The target is a YHS domain protein from Alphaproteobacteria, and the sequence used here may be a single domain of it. Its binding site spans helices and loops, with aromatic and aliphatic side chains alongside polar and charged ones.

Target sequence: MNPIKTLVGGLAVTVALTSTALAAGVDVNATSTGLALRGYDPVAYFTLGEPTAGSLEHTSTYEGATYRFVSAEHKAQFDASPEAFAPQYGGYCAFGTAMGFKFDGDPEVWKIVDGELFLNLSTAVQARWEEDVPGFINTADVQWETIEDKSPEELQAQ

The binder is a 64-residue minibinder that meets this site with two helices.

Starting sequence: SEDQRIINTGFEMLRIIKAIAAELKAAGGEGAERALRKEKALNNAVVLTMFSAKLEKQRKEAAQ

In silico complex, binder last:
Amino acid sequence: MNPIKTLVGGLAVTVALTSTALAAGVDVNATSTGLALRGYDPVAYFTLGEPTAGSLEHTSTYEGATYRFVSAEHKAQFDASPEAFAPQYGGYCAFGTAMGFKFDGDPEVWKIVDGELFLNLSTAVQARWEEDVPGFINTADVQWETIEDKSPEELQAQ
Amino acid sequence: SEDQRIINTGFEMLRIIKAIAAELKAAGGEGAERALRKEKALNNAVVLTMFSAKLEKQRKEAAQ
């Protein structure tokens, strides 16, 4: 057996194991199984203009979380430019992010602003956010730099 | 501060609401459905109060 091939095989296994250990961090709102956006298709908001459930048959991993798509076409669009379709603030509530917290964003409570997808935790929260969308986006962008690497629980314990 | 106290109390209320709703859901029956509706309504009220307090806190800090 060639010792070089054995070392390469061992290294490949080690790399694969370490890659699978790097699941989504606290910067992505994902379920315990790593599912982003509760399985809704992030591309569909832009192409269909409505929340659309994705399929187990069409998936991609981005930033350690699994996204589902309604079609191979949507998967291909996402894979070409994932940052163009992934929800802002990892899919956490946009108003909550402006407040310095991480609350679950509801895939049914959404808005596209200047080509970017935002979620909120409820229609009541979205109504408050819509009172000053540019101001709350600016505030959330600044807050995100500080809270991105912190868990929702850490932000609650302050 | 009073704003921070409201925020801290709000998170404790969310934890309590979640724990009670989970116990009622595990017990099953018609009470579980009612508990789910009440949980959603209570969570919304608490979160709106917390966000209002946080926004006021941020406004006060920006004015200093």
């Amino acid at each position: 057996m060639n010792p070089i091939k054995t070392l390469v095989g061992g290294l490949a296994v080690t790399v694969a194991l370490t890659s699978t250990a790097l699941a989504a961090g606290v910067d992505v709102n994902a379920t315990s199984t790593g599912l982003a956006l509760r399985g809704y298709d992030p591309v569909a908001y832009f192409t269909l203009g409505e929340p659309t459930a994705g399929s187990l048959e069409h998936t991609s991993t981005y930033e350690g979380a699994t996204y589902r798509f309604v079609s191979a076409e949507h998967k291909a669009q996402f894979d070409a430019s994932p940052e163009a379709f992934a929800p802002q603030y990892g899919g956490y509530c946009a108003f909550g992010t402006a407040m310095g917290f991480k609350f679950d964003g509801d895939p049914e409570v959404w808005k596209i602003v200047d080509g970017e997808l935002f979620l909120n935790l409820s229609t009541a929260v979205q109504a408050r956010w819509e009172e000053d969308v540019p101001g709350f986006i600016n505030t959330a962008d600044v807050q995100w730099e500080t809270i991105e690497d912190k868990s929702p629980e850490e932000l609650q314990a302050q | 501060s009073e704003d921070q106290r409201i925020i801290n109390t709000g998170f404790e209320m969310l934890r309590i609401i979640k724990a009670i709703a989970a116990e009622l859901k595990a017990a099953g029956g018609e009470g579980a459905e009612r508990a789910l509706r009440k949980e959603k309504a209570l969570n919304n009220a608490v979160v709106l109060t917390m966000f209002s307090a946080k926004l006021e806190k941020q406004r006060k800090e920006a004015a200093q």

All structures and binding effects here are predictions from a model, so experiments might show something different. Each variant is built on and compared with the template, meaning the best design so far, which at first is the starting sequence. Mutations are always in the binder.

## Positions 48 and 54

What happens when Leu48 to Met is combined with Lys54 to Leu, both on the second helix?

Predicted affinity falls. Met48 lies against target Ala124 and Val125 as leucine does, and Leu54 keeps the lysine's contacts with target Met99 and Phe101. Nearby, however, binder Phe51 loses touch with target Phe101. Either mutation could be responsible, and neither is kept.

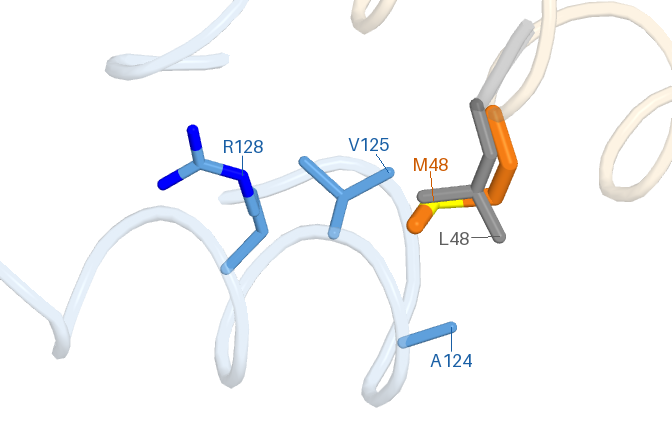
Leu48 to Met beside target Ala124, Val125 and Arg128, with the old side chain gray, the new one orange and target residues blue. The close-ups each come from a single predicted structure, whose polar contacts are dashed; the text counts only contacts that most of the models share.

## Positions 14 and 48

How does the binder fare with Leu14 to Met, on the first helix, and Leu48 to Lys?

Computed binding goes down sharply, and the variant cannot be placed reliably on the target. In the template, Leu14 rests on target Phe103, and Leu48 on target Ala124 and Val125. A charge against that nonpolar pair may be costly, but its effect cannot be separated from that of Met14. The template stays.

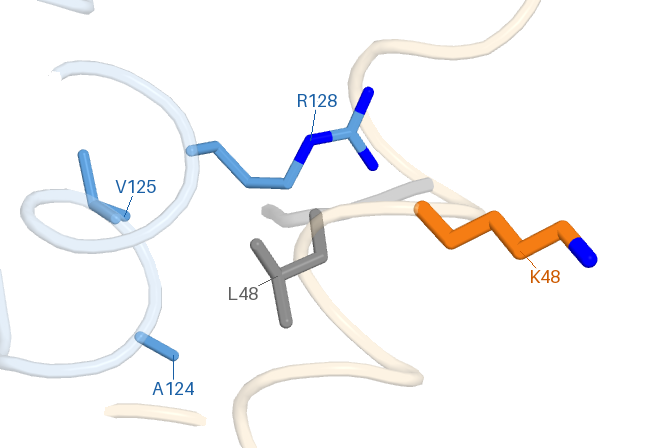
Leu48 to Lys, with target Ala124, Val125 and Arg128.

## Position 51

What does Phe51 to Leu, on the second helix, do?

Predicted binding is much stronger. The phenylalanine sits in a hydrophobic pocket formed by target Phe95, Gly96, Met99, Phe101, Phe103, Leu121 and Val125, and leucine reaches all of these except Leu121. The smaller side chain probably fits more comfortably.

Elsewhere, binder Gln58 gains contact with target Met99, binder Asn44 trades its hydrogen bond to target Ser122 for simple packing, and binder Lys40 approaches the similarly charged target Arg38. This variant becomes the template.

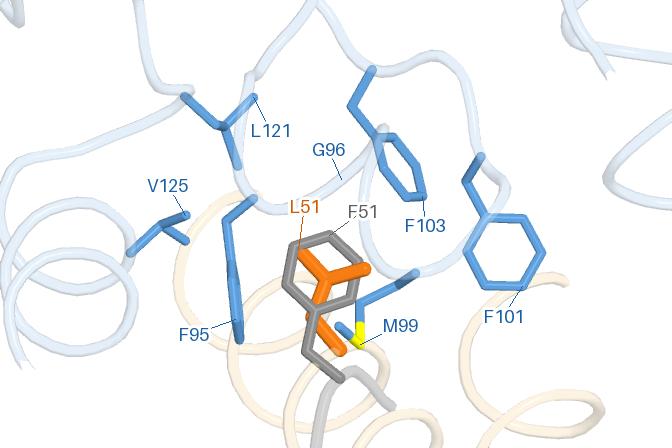
Phe51 to Leu among target Phe95, Gly96, Met99, Phe101, Phe103, Leu121 and Val125.

## Positions 7 and 51

What follows from Ile7 to Tyr together with Leu51 to Tyr?

Predicted affinity falls steeply, leaving no trustworthy model of the complex. Ile7 only grazes target Phe101, whereas Leu51 occupies the pocket. A bulky ring with a hydroxyl in that pocket seems the likelier cause, though the pair does not prove it. Both mutations are dropped.

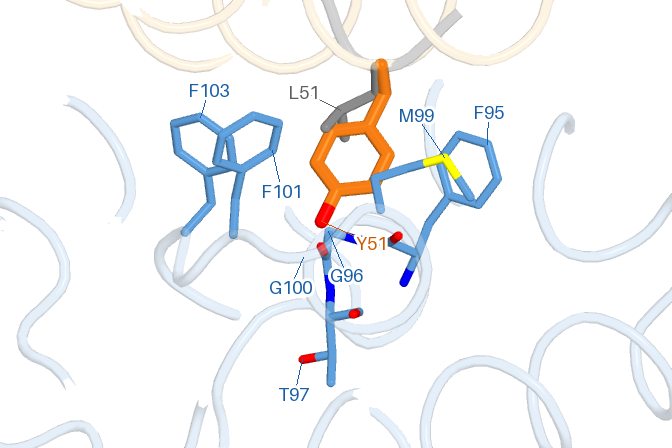
Leu51 to Tyr, laid onto the template's pose, near target Phe95, Gly96, Met99, Phe101 and Phe103.

## Position 58

Does Gln58 to Phe, toward the end of the second helix, change the prediction?

Computed binding stays about the same. Glutamine forms a hydrogen bond with the backbone of target Ala98 and touches target Met99, while phenylalanine keeps only the latter contact. Added nonpolar surface may roughly repay the lost bond. The template is unchanged.

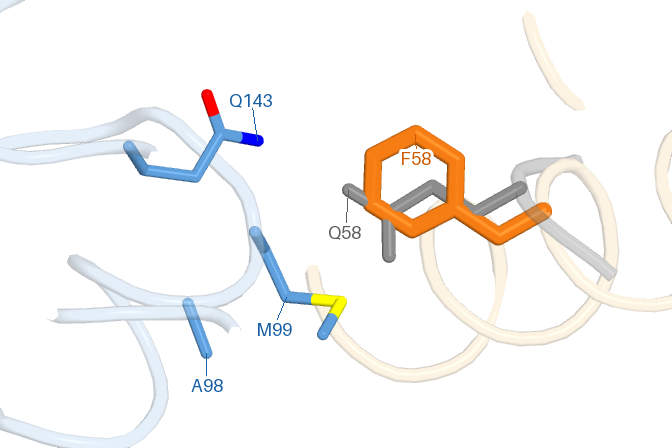
Gln58 to Phe, with target Ala98, Met99 and Gln143.

## Position 55

What is the effect of Leu55 to Glu?

Predicted binding is weaker. Leucine nestles against target Met99 and Phe136. Glutamate keeps Met99 and forms a salt bridge with target Arg128, but gives up Phe136, and binder Gln58 loses its own contact with target Met99. The charge pair apparently does not make up for the hydrophobic packing, so Leu55 stays.

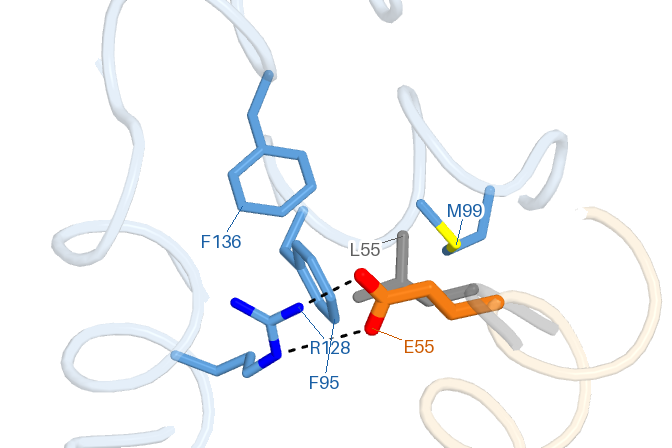
Leu55 to Glu beside target Phe95, Met99, Arg128 and Phe136.

## Position 58 again

How does Gln58 to Met compare with the template?

Predicted affinity rises. The hydrogen bond to the backbone of target Ala98 disappears, while contact with target Met99 remains. Phenylalanine shows the same pattern, so these contacts alone do not explain the gain. A flexible nonpolar chain may adapt to this surface better than a rigid ring. Met58 joins Leu51 in the template.

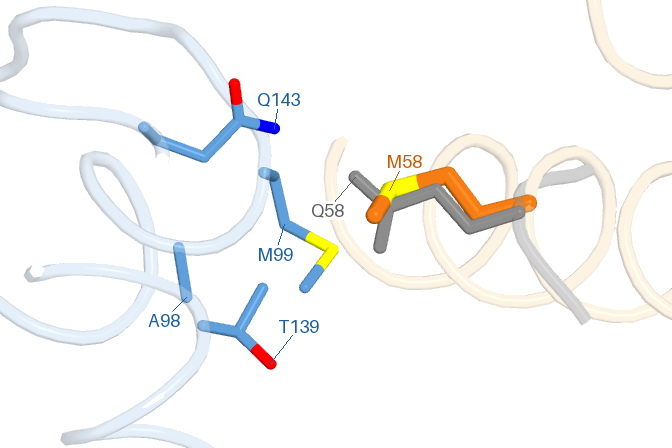
Gln58 to Met, with target Ala98, Met99, Thr139 and Gln143.

## Positions 44 and 47

What comes of pairing Asn44 to Val with Val47 to Ile?

Computed binding goes down a long way, and no dependable bound arrangement emerges. In the template, Asn44 meets target Leu121 and Ser122, and Val47 meets target Phe103 and Leu121. Lost polarity at 44 or extra bulk at 47 could each disturb the fit against these loop residues. Neither mutation is carried forward.

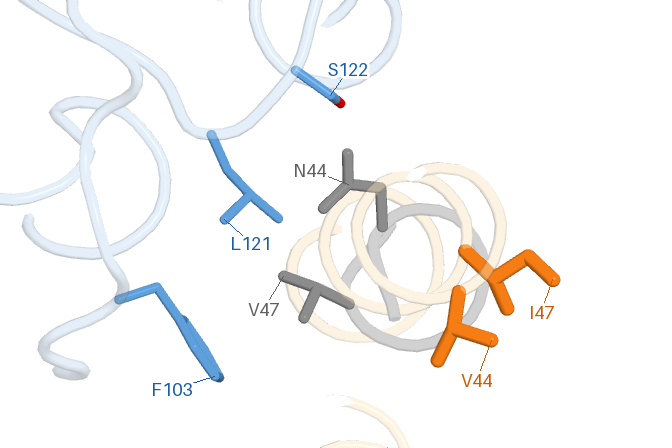
Asn44 to Val and Val47 to Ile, laid onto the template's pose, with target Phe103, Leu121 and Ser122.

## Position 55 again

How does the design respond to Leu55 to Val?

Its predicted affinity falls. Valine still touches target Met99 but exchanges target Phe136 for Phe95, and binder Lys54 loses a hydrogen bond to the backbone of target Met99. As with glutamate, the decline accompanies the loss of Phe136, suggesting that leucine's reach to this ring matters. The template keeps Leu55.

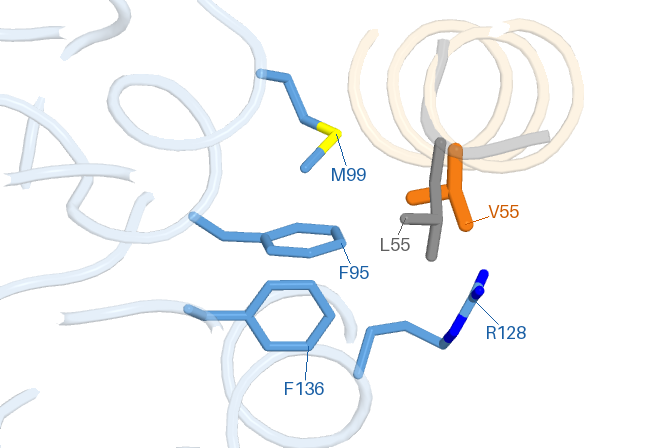
Leu55 to Val near target Phe95, Met99, Arg128 and Phe136.

## Positions 44 and 52

What do Asn44 to Glu and Ser52 to Val do together?

Predicted binding is essentially unchanged. Glu44 retains the contacts with target Leu121 and Ser122. Val52 cannot make serine's hydrogen bond to target Arg128 and only brushes that residue. Binder Lys40 loses both a salt bridge with target Asp106 and its unfavorable closeness to target Arg38. These effects may be small or may cancel, and the pair is not adopted.

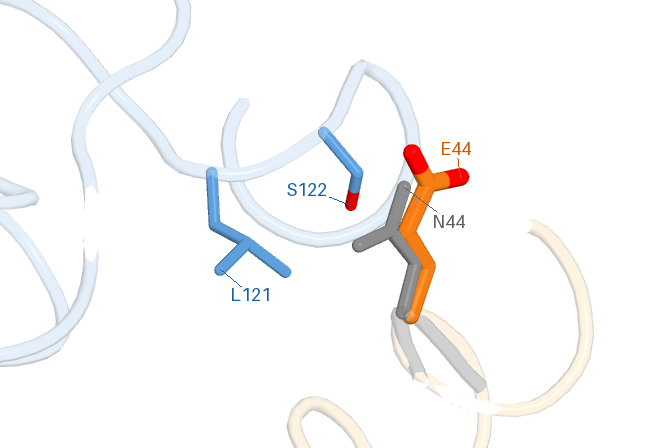
Asn44 to Glu beside target Leu121 and Ser122.

## Positions 48 and 54 again

Where do Leu48 to Glu and Lys54 to Met leave the design?

Computed binding goes down. Glu48 gains a hydrogen bond to target Ser122 and keeps target Ala124, but lets go of Val125. Met54 still lies along target Met99 and Phe101, without the lysine's hydrogen bond to the target backbone.

Binder Leu55 picks up target Phe95, but binder Leu14, Lys40 and Asn44 lose their contacts with target Phe103, Asp106 and Ser122, respectively. The losses seem to outweigh the gains, though neither mutation can be singled out. The template stands.

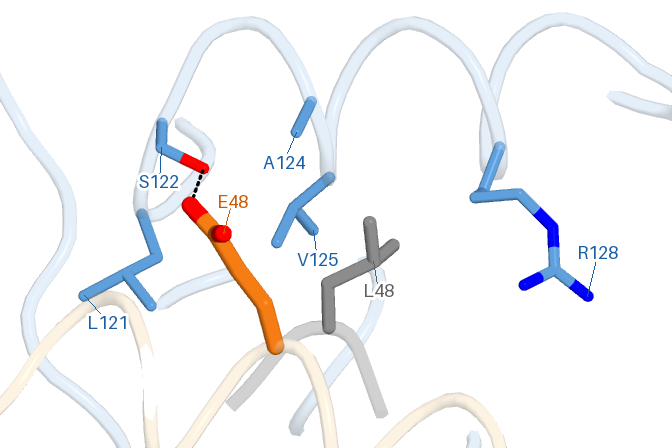
Leu48 to Glu among target Leu121, Ser122, Ala124, Val125 and Arg128.

## Position 51 again

What results from Leu51 to Trp?

Predicted binding is far weaker, and the binder's placement becomes uncertain. Leucine is surrounded by target Phe95, Gly96, Met99, Phe101 and Phe103, and tryptophan's double ring is probably too large for that space. This agrees with leucine's advantage over phenylalanine. Leu51 is retained.

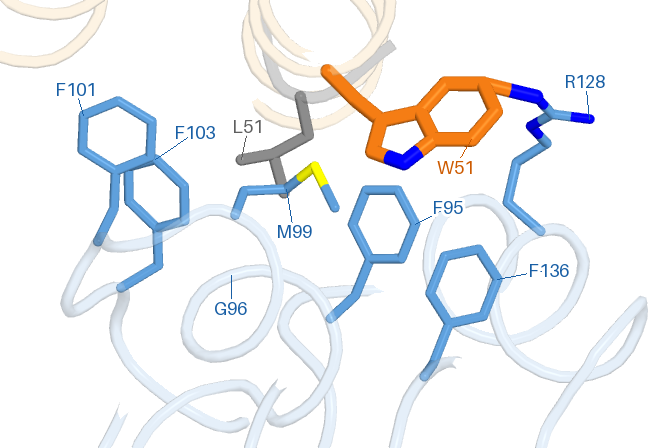
Leu51 to Trp, with target residues including Phe95, Gly96, Met99, Phe101 and Phe103.

## Position 11

How does Phe11 to Lys, on the first helix, turn out?

Predicted affinity falls greatly. Phenylalanine presses against target Phe101, Phe103 and Gln156, whereas lysine finds no lasting partner and the binder sits differently. A flexible, charged chain is presumably a poor substitute for a ring among aromatic neighbors. The mutation is discarded.

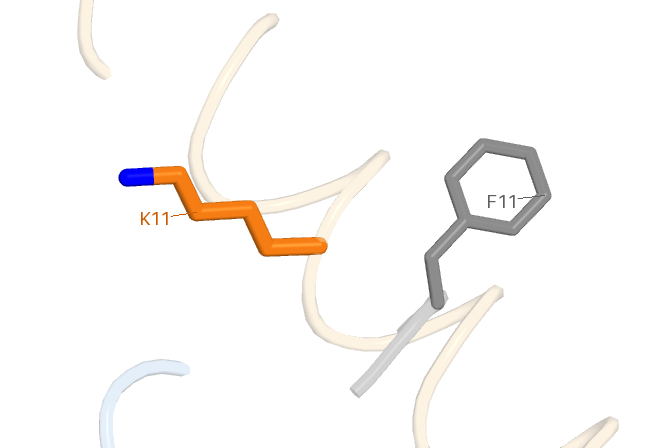
Phe11 to Lys, with the template binder laid onto the variant's pose and no target residue near enough to draw.

## Position 14

What difference, if any, does Leu14 to Ile make?

Computed binding goes down markedly. Leucine touches target Phe103, but isoleucine makes no consistent contact, and the binder takes another pose. The two side chains are the same size, so isoleucine's branching next to the backbone may be what spoils the fit. Leu14 remains.

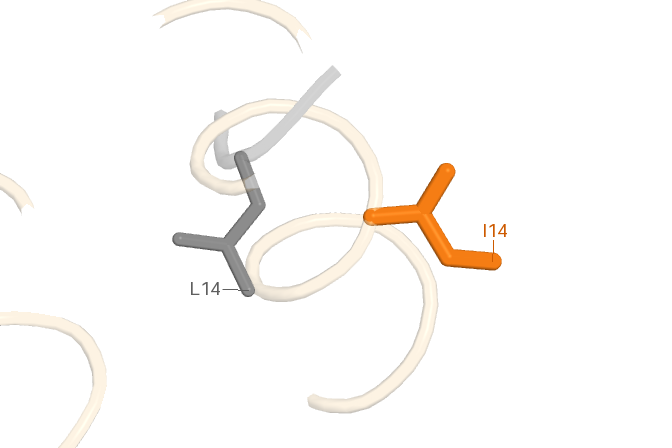
Leu14 to Ile, with the template binder overlaid on the variant's pose.

## Positions 11 and 51

What happens with Phe11 to Leu plus Leu51 to Asp?

The variant's predicted binding is much weaker, with no reliable structure for the complex. In the template, both positions contact target Phe101 and Phe103. Aspartate would bring a charge into the hydrophobic pocket, and leucine removes the ring at 11. Either or both could account for the drop, and neither is kept.

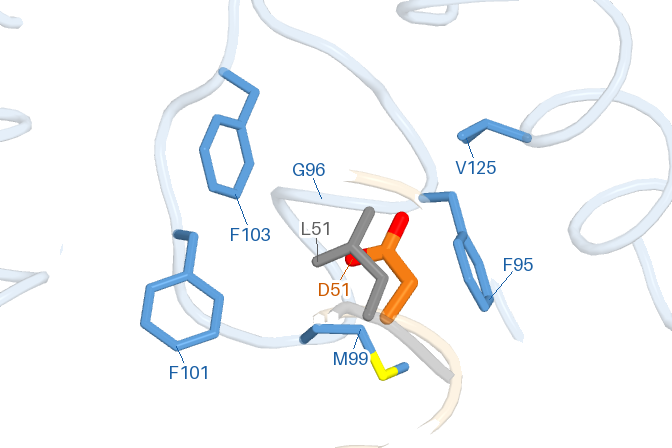
Leu51 to Asp, laid onto the template's pose, among target Phe95, Gly96, Met99, Phe101, Phe103 and Val125.

## Position 11 again

How does Phe11 to Tyr fare?

Predicted affinity falls sharply. The contacts with target Phe101, Phe103 and Gln156 vanish as the binder adopts a different placement. Tyrosine adds only a hydroxyl, so an aromatic ring alone is not enough. Together with the lysine result, this suggests that the patch disfavors polar groups. The template keeps Phe11.

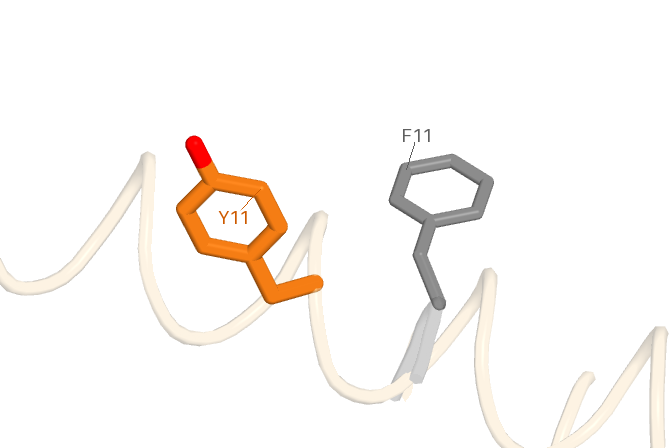
Phe11 to Tyr, with the template binder superimposed on the variant's pose.

## Position 44

What does Asn44 to Met do?

Computed binding goes down steeply. Asparagine lies against target Leu121 and Ser122, while methionine holds no stable contact in a rearranged complex. Since the variant with glutamate here is tolerated and the one with valine is not, a preference for polar side chains is plausible, although both of those carry a second mutation. Asn44 stays.

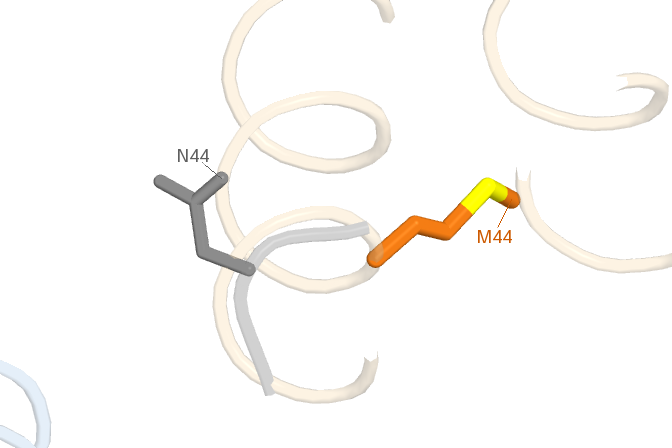
Asn44 to Met, with the template binder laid onto the variant's pose.

## Positions 39 and 50

What is the result of Glu39 to Leu with Met50 to Ile, both on the second helix?

Computed binding goes up. Position 39 has no persistent contact with the target before or after. Met50 just skims target Phe103, and Ile50 just skims target Phe101, so the contacts do not explain the improvement. An effect on the binder's own packing is possible, but neither mutation can claim it alone. Both enter the template.

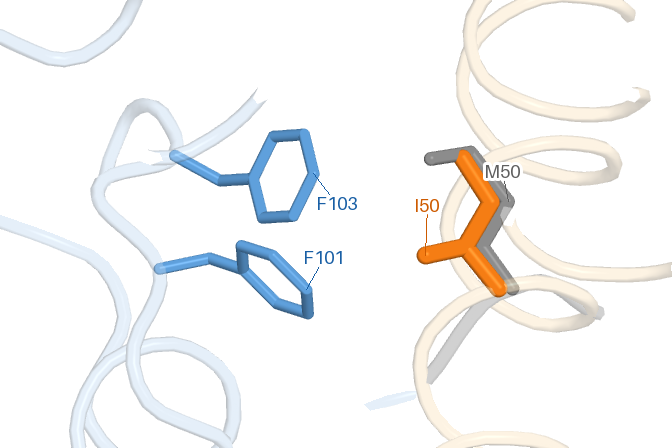
Met50 to Ile beside target Phe101 and Phe103.

## Position 41

How does Ala41 to Lys affect the design?

Predicted affinity holds about level. Neither alanine nor lysine engages the target in any lasting way, which probably explains why the added length and charge matter so little. The mutation is left out.

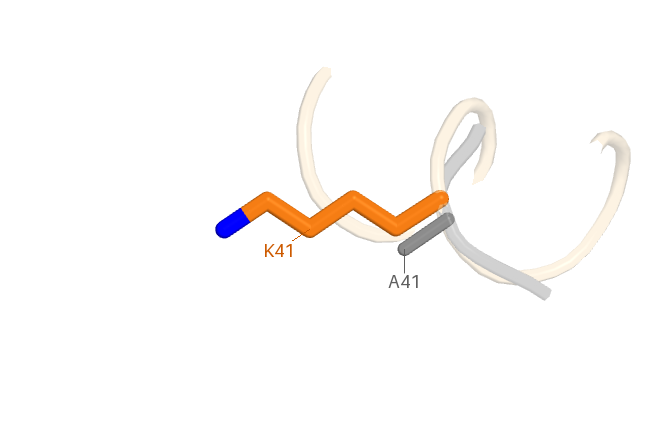
Ala41 to Lys, with no target residue near enough to draw.

## What the predictions favor

The best design overall carries Glu39 to Leu, Met50 to Ile, Phe51 to Leu and Gln58 to Met, and its predicted binding is far stronger than that of the starting design.

Final sequence: SEDQRIINTGFEMLRIIKAIAAELKAAGGEGAERALRKLKALNNAVVLTILSAKLEKMRKEAAQ

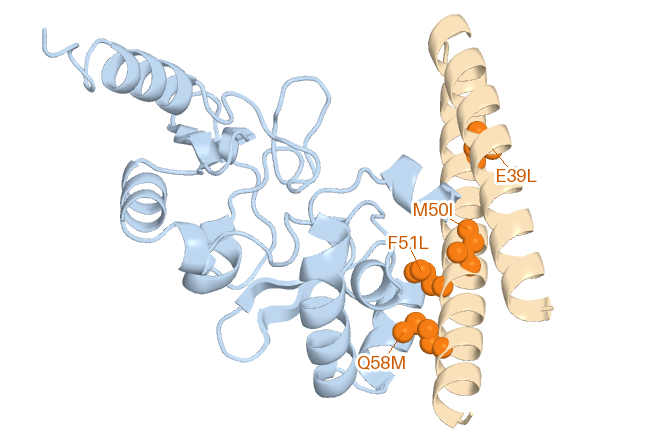
The whole final complex, with the target pale blue, the binder pale orange and side chains that differ from the start as orange spheres.

The final interface is modelled with confidence and is largely hydrophobic. At its center, the predictions favor a medium-sized aliphatic side chain at binder position 51, within the pocket around target Phe95, Met99, Phe101 and Phe103. On the first helix they favor Phe11 and Leu14 against the target's aromatic loop residues, where even close chemical relatives fare badly.

Along the second helix, they favor leucine at 55 to reach target Phe136 and flexible methionine at 58 against target Met99. Binder Val47 and Leu48 cover target Leu121, Ala124 and Val125, while binder Lys54 combines packing with a hydrogen bond to the target backbone, though the evidence for these three comes only from paired mutations. Position 44 appears to suit a polar residue, while position 41 and the hydrogen bond from binder Ser52 seem less critical.

The predictions argue against aromatic bulk and probably charge at 51, polar groups at 11, branching next to the backbone at 14, and hydrophobic replacements at 44. They also discourage giving up nonpolar packing for a new salt bridge at 55, or possibly for a hydrogen bond at 48.